Designing a nanobody against a Pucciniomycotina ribosomal protein/NADH dehydrogenase domain-containing protein

The surface covered by this nanobody spanned strands, loops and the last helix of its target, a ribosomal protein/NADH dehydrogenase domain-containing protein from Pucciniomycotina. It combined leucines and phenylalanines with basic side chains on the strands and with serines and asparagines along the helix.

Target sequence: MASILRSQLPKSVKEIRFQFDSSFKPMNDFIKQTYPKIKSSNPNLPILIRPLNSISEPRCFVRLENGVEKRLGLNLFKSHEEIESNLSNLIQSS

Starting nanobody: QVQLVESGGGLVQAGGSLRLSCAASGRTIRHYAVGWFRQAPGKEREIVGAILFDGKTTYYADSVRGRVTISRDYAQNTVYLQMNSLKPEDTAVYYCAAASGFYPGESDPEKEMDYWGQGTQVTVSS

Folding the sequences together gives this model.
């Protein structure tokens, strides 16, 4: 398994937020398939799931220590696996 | 810390093909998104496409959809832009860029790039 999301994430990761239209299937599947495992491995990490109406671009924010925030647009992903793989690689980038 | 160098540009007849390379040095860009951009004379630089953080998810602008393919070679620390069915309007300087965050939807993806190459000229003759 190449994804770091299913293990203890680096301490530098302080918060993850998802914002998406409730009809966006890849994110709904992510919540069912992936989120419980991320939370199990990172019980003290705030992970905010914000299903919103009228949002045209689903997105993810990763807040790091020192106030740094990385952003990931989710529009292009066709599956929850793509969300997981790209989020994992985003967190691993410097 | 990361240097990007494009290569493979040149003169090509309309209908032809070219493969551009974006070679990275200084550190691996394995976990970075890599975008290809182009700027034609007198126009603003525009995104052509991108290969995202997993090295598998791709995005292509509508103007080139179906004619270009982006791929990555991890061993060579290189990203490629394969362009087919080239048209005179594809004439531009092509740039690669790498980012730790990439938001190609409604946002300006050019502003999300951390590192830029110097560019390579592509000229498509009729």

Every structure and outcome here was computed, so the verdicts reflect predicted interfaces rather than measured affinities. Numbering runs sequentially along each chain and follows no antibody scheme.

At the start, the binder's CDR1 lay against target Asn89, Gln92 and Ser93. CDR2 covered target Leu72, Leu76, Phe77 and the helix around Asn86, while CDR3 reached target Glu57, Arg59, Arg71 to Gly73, and Leu76. Each variant was built from, and compared with, the best design so far, and its swaps were dropped unless described as kept.

1. Binder Thr57 to Tyr, in CDR2, made predicted affinity fall sharply. The threonine had rested against target Phe77 and hydrogen-bonded to Asn86. The variant could not be placed reliably, perhaps because a bulky ring did not fit where a short side chain had served both contacts.

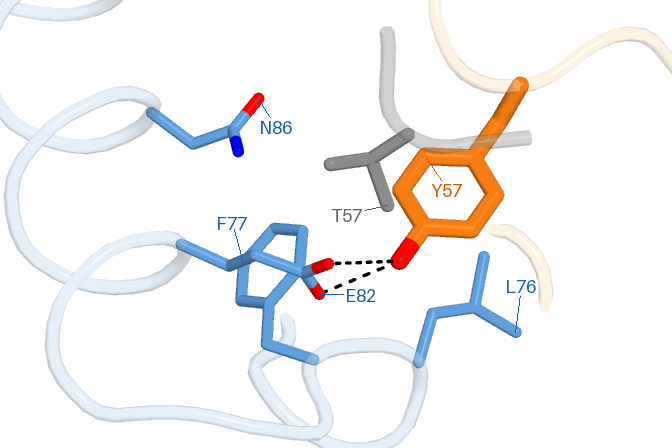
Binder Thr57 to Tyr, with the old side chain gray, the new one orange, and target Leu76, Phe77, Glu82 and Asn86 blue. In every panel, a dashed line is a polar contact in that particular model; the discussion ignores those that don't recur across predictions.

2. Binder Phe53 to Tyr, in CDR2, was inferior by the score. The phenylalanine had sat against target Leu72, Asn89 and Leu90, with a backbone hydrogen bond to Asn86. No dependable binding geometry emerged for tyrosine, whose added hydroxyl may have been costly to bury beside two leucines.

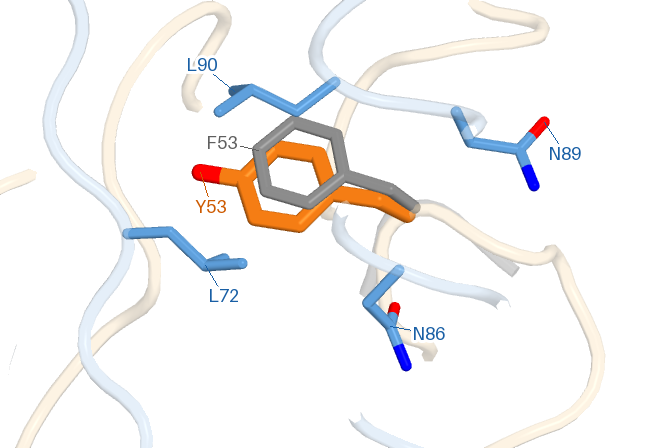
Binder Phe53 to Tyr beside target Leu72, Asn86, Asn89 and Leu90.

3. Binder Leu52 to Ser, Phe53 to Arg and Thr57 to Ile in CDR2, with Tyr103 to Phe in CDR3, were predicted to destabilize the complex greatly. Leu52 had touched target Phe77, and the hydroxyl-bearing Thr57 and Tyr103 had hydrogen-bonded to target Asn86 and Arg59, respectively. Both hydroxyls were removed and a charge replaced the Phe53 ring, but the resulting model was uncertain and no single swap could be blamed.

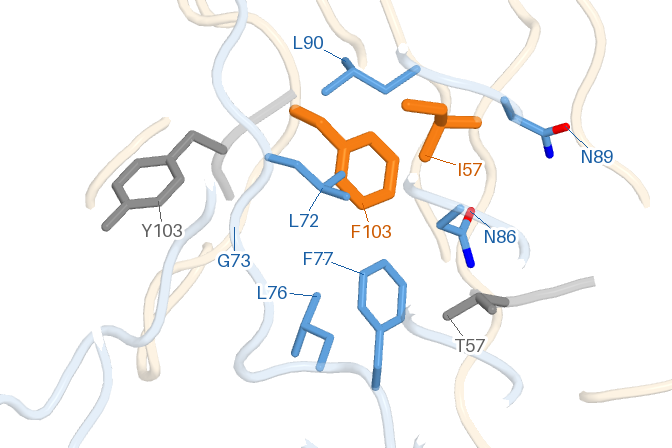
Binder Tyr103 to Phe and Thr57 to Ile, with target residues including Leu72, Phe77 and Asn86.

4. With binder Phe53 to Met, the modelled interface deteriorated badly, leaving no trustworthy placement. Methionine is also hydrophobic, so the patch around target Leu72 and Leu90 seemed to need the shape of a flat, rigid ring as well.

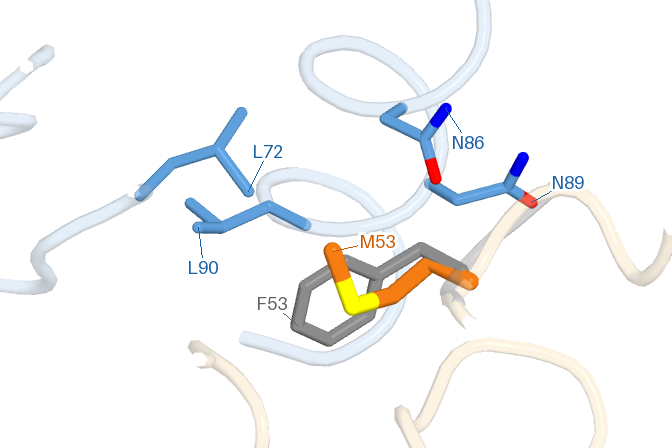
Binder Phe53 to Met near target Leu72, Asn86, Asn89 and Leu90.

5. Binder Ser100 to Val, in CDR3, decreased predicted affinity. The serine had only grazed target Lys70, Leu90, Ser93 and Ser94. Those faint contacts did not explain the loss, and the valine variant had no reliable structure to inspect.

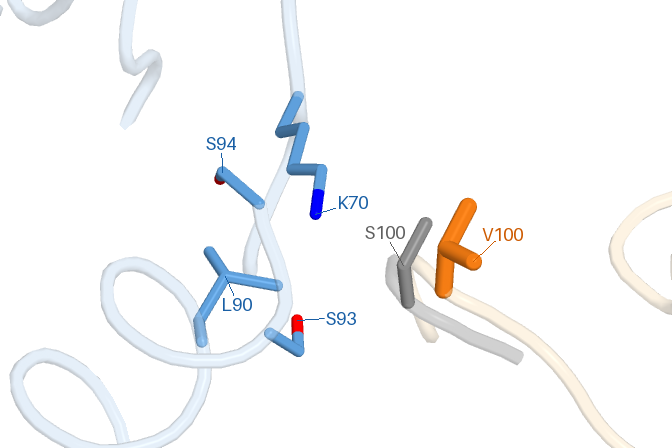
Binder Ser100 to Val with target Lys70, Leu90, Ser93 and Ser94.

6. Binder Arg27 to Val in CDR1, Asp54 to Ile in CDR2, and Phe102 to Val and Gly105 to Tyr in CDR3 were together far inferior by the score. Asp54 had touched target Ser85 and hydrogen-bonded to Asn86, whereas the other three scarcely met the target. Losing that polar side chain was a plausible cause, though it was not isolated and the variant's placement was unclear.

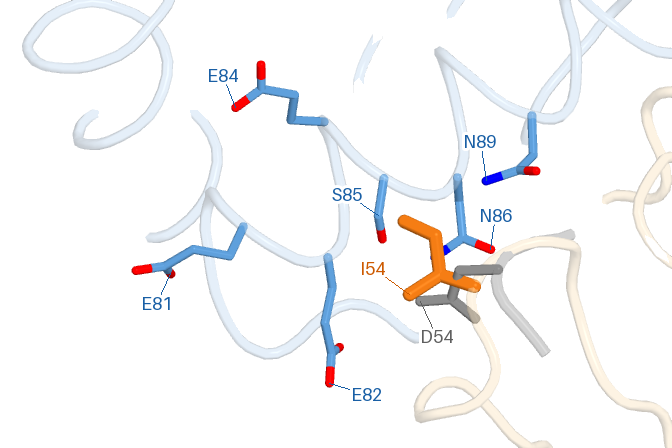
Binder Asp54 to Ile near target Ser85, Asn86 and Asn89, with the variant overlaid on the earlier design's pose.

7. Binder Asp54 to Tyr made predicted affinity fall steeply. The aspartate had bonded to target Asn86 through both backbone and side chain. Tyrosine gave no convincing complex, possibly because it was too large to sit so close to the helix.

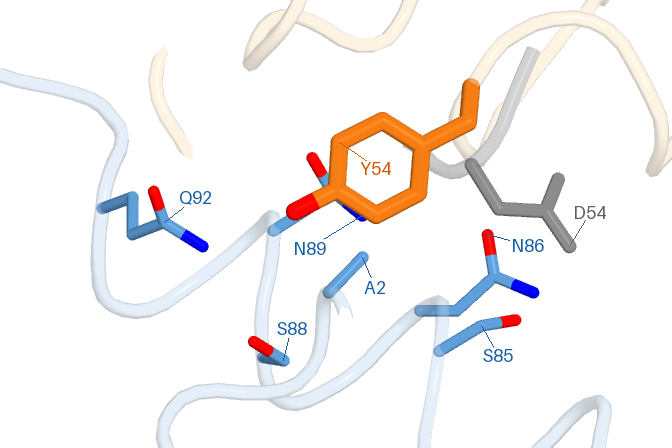
Binder Asp54 to Tyr, superimposed on the earlier pose, beside target Ser85, Asn86 and Asn89.

8. With binder Pro104 to His, in CDR3, predicted affinity rose. Histidine preserved proline's contact with target Leu76 and added a backbone hydrogen bond to Asn75. Binder Phe102 also gained a backbone-to-backbone bond with target Arg71, although binder Tyr103 lost its packing against target Leu72. Removing proline frees a backbone NH and relaxes the loop, which may have allowed the new bonds. The swap was kept.

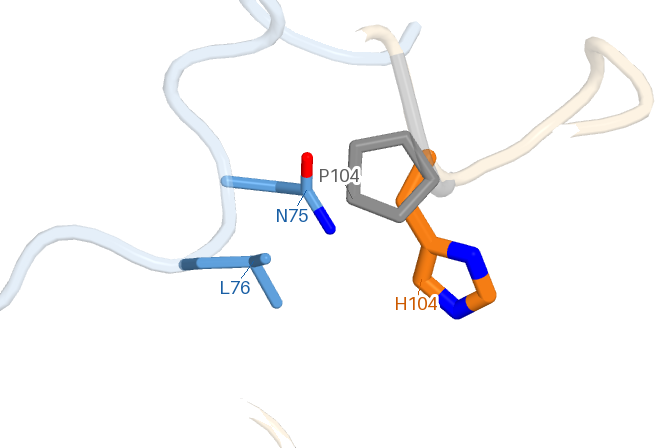
Binder Pro104 to His beside target Asn75 and Leu76.

9. Binder Thr57 to Asn in CDR2, plus Ser100 to Tyr, Asp108 to Gly and Asp114 to Glu in CDR3, improved the modelled interface greatly. Glu114 formed a salt bridge with target Lys70, which the shorter aspartate had not made. Asn57 stayed against target Phe77 and Tyr100 against Ser93, but those positions lost their hydrogen bonds to Asn86 and Ser93. Position 108 had no lasting contact either way.

   Elsewhere, binder Leu52 gained target Leu76, binder Phe53 gained target Ser85, and binder His31 traded its packing for a backbone bond to target Asn89. All four swaps were kept, with the credit undivided.

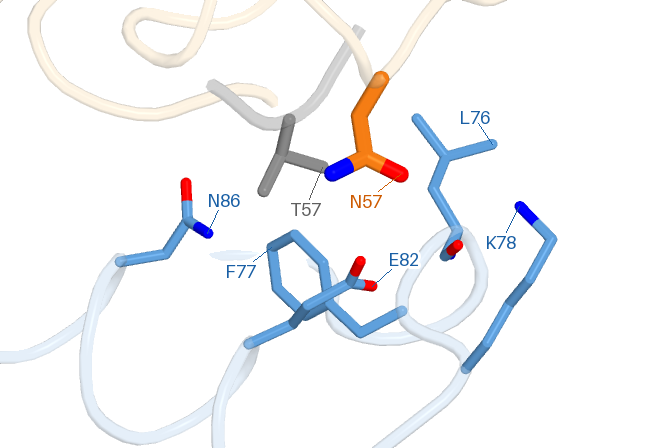
Binder Thr57 to Asn, with target residues including Leu76, Phe77 and Asn86.

10. Binder Leu52 to Arg, Phe53 to Leu, Asp54 to Leu and Glu114 to Leu were predicted to destabilize the complex severely. Leu52 had lain against target Leu76 and Phe77, probably poor neighbours for a charge. The swaps also removed the ring against the helix and the acid paired with target Lys70, and the model was too uncertain to separate these effects.

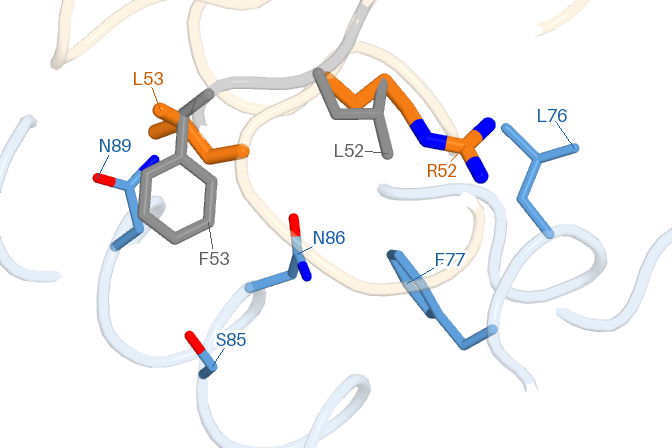
Binder Phe53 to Leu and Leu52 to Arg, overlaid on the earlier pose, with target Leu76, Phe77, Ser85, Asn86 and Asn89.

11. Binder Ala33 to Val, in CDR1, was far inferior by the score and gave no reliable complex. The alanine had made no persistent target contact, so the interface offered no explanation. A branched side chain may have disturbed the binder's own loop packing.

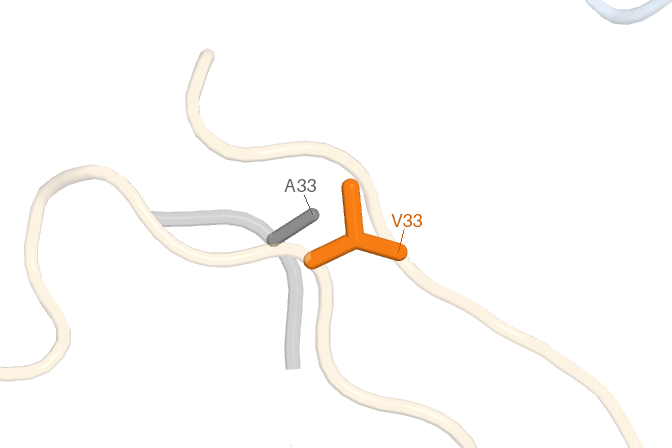
Binder Ala33 to Val, with no target residue near enough to draw.

12. Binder Phe53 to Trp left predicted affinity about unchanged. Phenylalanine by then lay against target Ser85, Asn86 and Asn89. Tryptophan retained the latter two and hydrogen-bonded to Asn86, while target Leu76 gained binder Asn57 and lost binder Phe102. A larger aromatic thus seemed tolerable in this design, but Phe53 stayed.

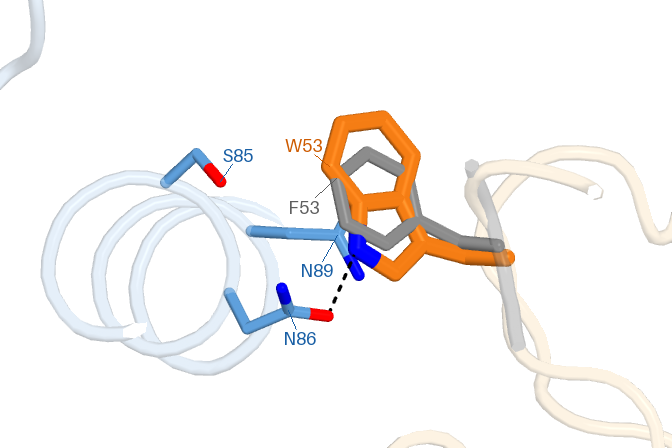
Binder Phe53 to Trp against target Ser85, Asn86 and Asn89.

13. With binder Asp54 to Ala, predicted affinity decreased sharply and the binder's placement became doubtful. Asp54 had only brushed target Asn86 in this design, too little to explain the loss. Since both alanine and tyrosine fared badly, a short polar side chain probably mattered more than size alone.

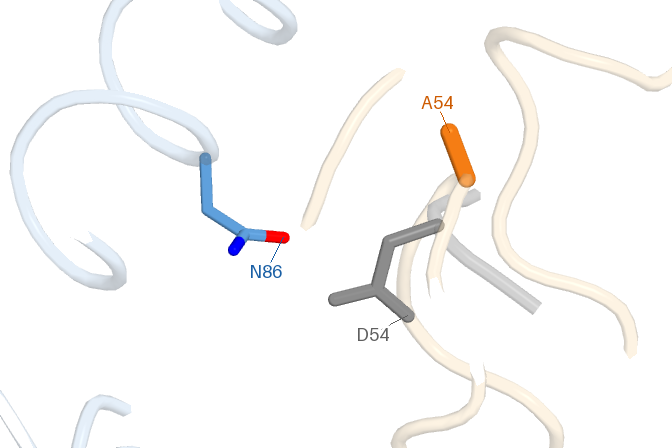
Binder Asp54 to Ala beside target Asn86, superimposed on the earlier pose.

14. Binder Ala99 to Gly, in CDR3, made the modelled interface deteriorate greatly. Neither residue held a target contact, but binder Tyr103 lost the packing it then had against target Phe61 and Leu72, and binder Lys111 came near the similarly charged target Arg71. Glycine may have loosened the base of the loop.

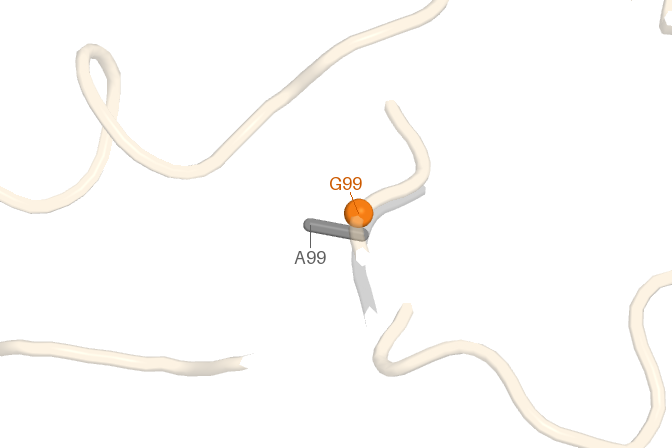
Binder Ala99 to Gly, with no target residue within drawing range.

15. Binder Glu114 to Val increased predicted affinity. The salt bridge with target Lys70 disappeared, and valine made no lasting contact of its own. However, binder Arg27 and Tyr32 gained hydrogen bonds to the backbone of target Ser94, and binder His31 settled against target Ser93. These CDR1 gains may have outweighed losing both the bridge and the contacts of binder Tyr59 and Phe102 with target Leu76. The swap was kept.

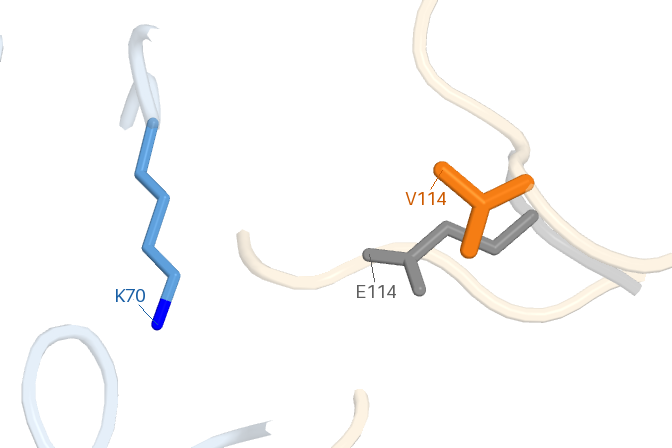
Binder Glu114 to Val near target Lys70.

16. Binder Arg27 to Glu, His31 to Asn, Phe53 to Leu and Phe102 to Gln made predicted affinity fall a long way. Arg27, His31 and the Phe102 backbone had hydrogen-bonded to target Ser94, Asn89 and Gly73, respectively, while Phe53 covered the helix. With all three loops altered and no credible complex, the cause remained unresolved.

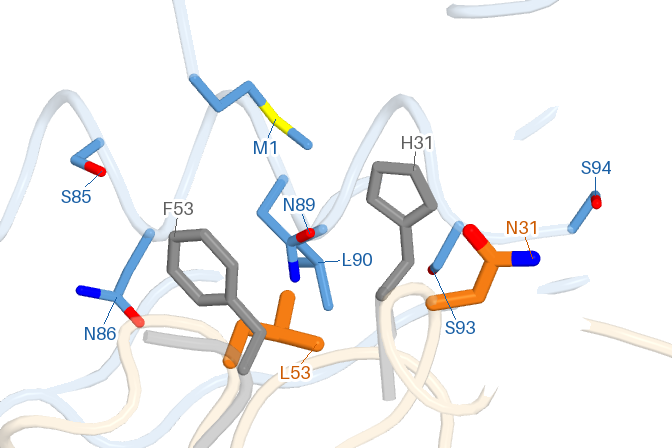
Binder His31 to Asn and Phe53 to Leu, overlaid on the earlier pose, with target residues including Asn86, Asn89 and Ser93.

17. Binder Gly105 to Asn, in CDR3, was predicted to destabilize the complex strongly. The glycine backbone had hydrogen-bonded to target Glu57, which asparagine hardly reached. Binder Arg27 also lost its bond to the target Ser94 backbone, and binder Glu112 its packing against target Arg71. The loop may have needed a conformation that glycine adopts most easily.

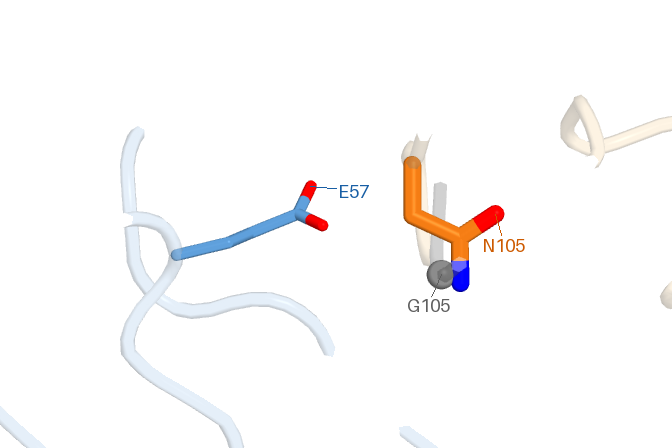
Binder Gly105 to Asn beside target Glu57.

18. Binder Val34 to Met in CDR1, with Asp54 to Asn, Tyr100 to Ser and Val114 to Asp, came out roughly level by the score. Asn54 hydrogen-bonded to target Ser85 and, through the backbone, Asn86. Ser100 retained target Lys70 but lost tyrosine's contacts with Ser93 and Ser94, while positions 34 and 114 stayed out of steady contact. Gains and losses may have cancelled, and the swaps were dropped.

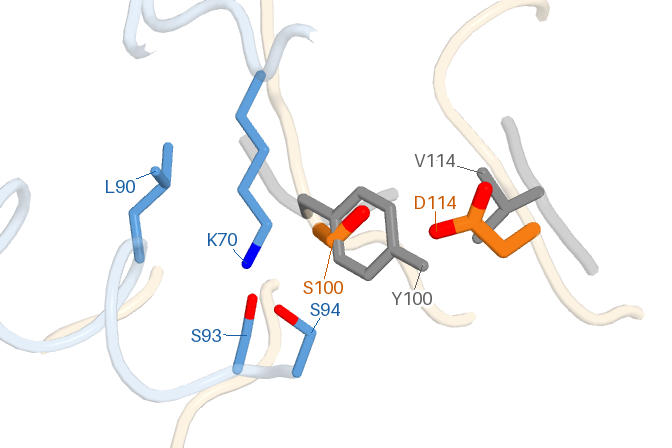
Binder Tyr100 to Ser and Val114 to Asp with target Lys70, Leu90, Ser93 and Ser94.

19. Binder Leu52 to Phe, Phe53 to Leu, Phe102 to Met and Tyr103 to His were far inferior by the score. Tyr103 had spread across target Glu57, Arg59, Phe61, Arg71 and Leu72, an area histidine might cover poorly. The CDR2 swaps could equally have upset packing at target Leu76, Phe77 and the helix, and no dependable model distinguished these possibilities.

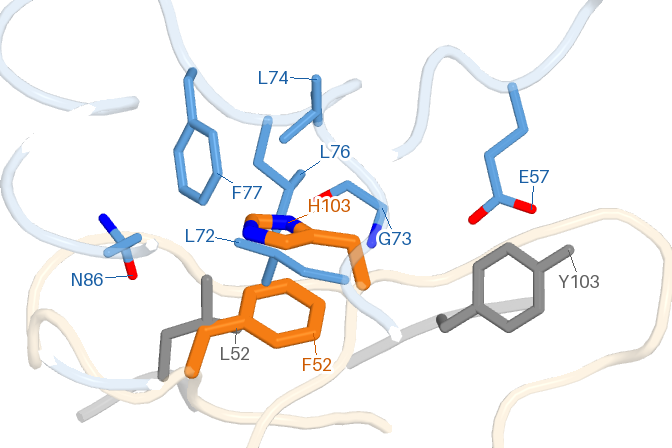
Binder Tyr103 to His and Leu52 to Phe, superimposed on the earlier pose, with target residues including Glu57, Leu72, Leu76 and Phe77.

The best design overall was variant 15, far superior to the start by the score and with a confidently predicted interface. It carried Thr57 to Asn, Ser100 to Tyr, Pro104 to His, Asp108 to Gly and, by way of glutamate, Asp114 to Val.

Final nanobody: QVQLVESGGGLVQAGGSLRLSCAASGRTIRHYAVGWFRQAPGKEREIVGAILFDGKNTYYADSVRGRVTISRDYAQNTVYLQMNSLKPEDTAVYYCAAAYGFYHGESGPEKEMVYWGQGTQVTVSS

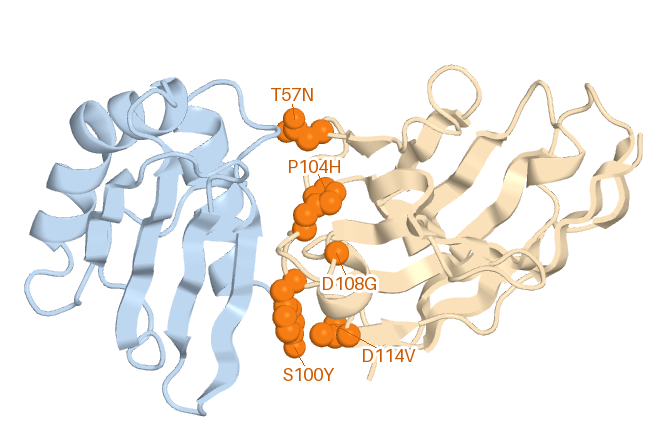
The whole final complex, with the target pale blue, the binder pale orange and side chains that differ from the start as orange spheres.

In the binder's CDR2, the predictions favored Phe, or about equally Trp, at position 53 against the target helix, and a short polar residue at 54. Asp served there, and Asn was tolerated within a combined variant. Binder Leu52 and a compact residue at 57 covered target Leu76 and Phe77. In CDR1, the hydrogen-bonding residues Arg27, His31 and Tyr32 held target Asn89 and Ser94, although none was tested alone.

In the binder's CDR3, the favored design laid Tyr103 across the target strands, set Tyr100 against target Lys70, Ser93 and Ser94, and paired Glu112 with target Arg71. Backbone bonds ran from binder Phe102 to target Gly73 and from binder His104 and Gly105 to target Glu57. Histidine was preferred to proline at 104, and valine to a salt-bridging glutamate at 114.

The predictions argued against Tyr or Met at binder position 53, Ala or Tyr at 54, Tyr at 57, Val at 100 and Asn at 105. They also favored leaving binder Ala33 and Ala99 alone, since small swaps there were very costly even without steady target contact.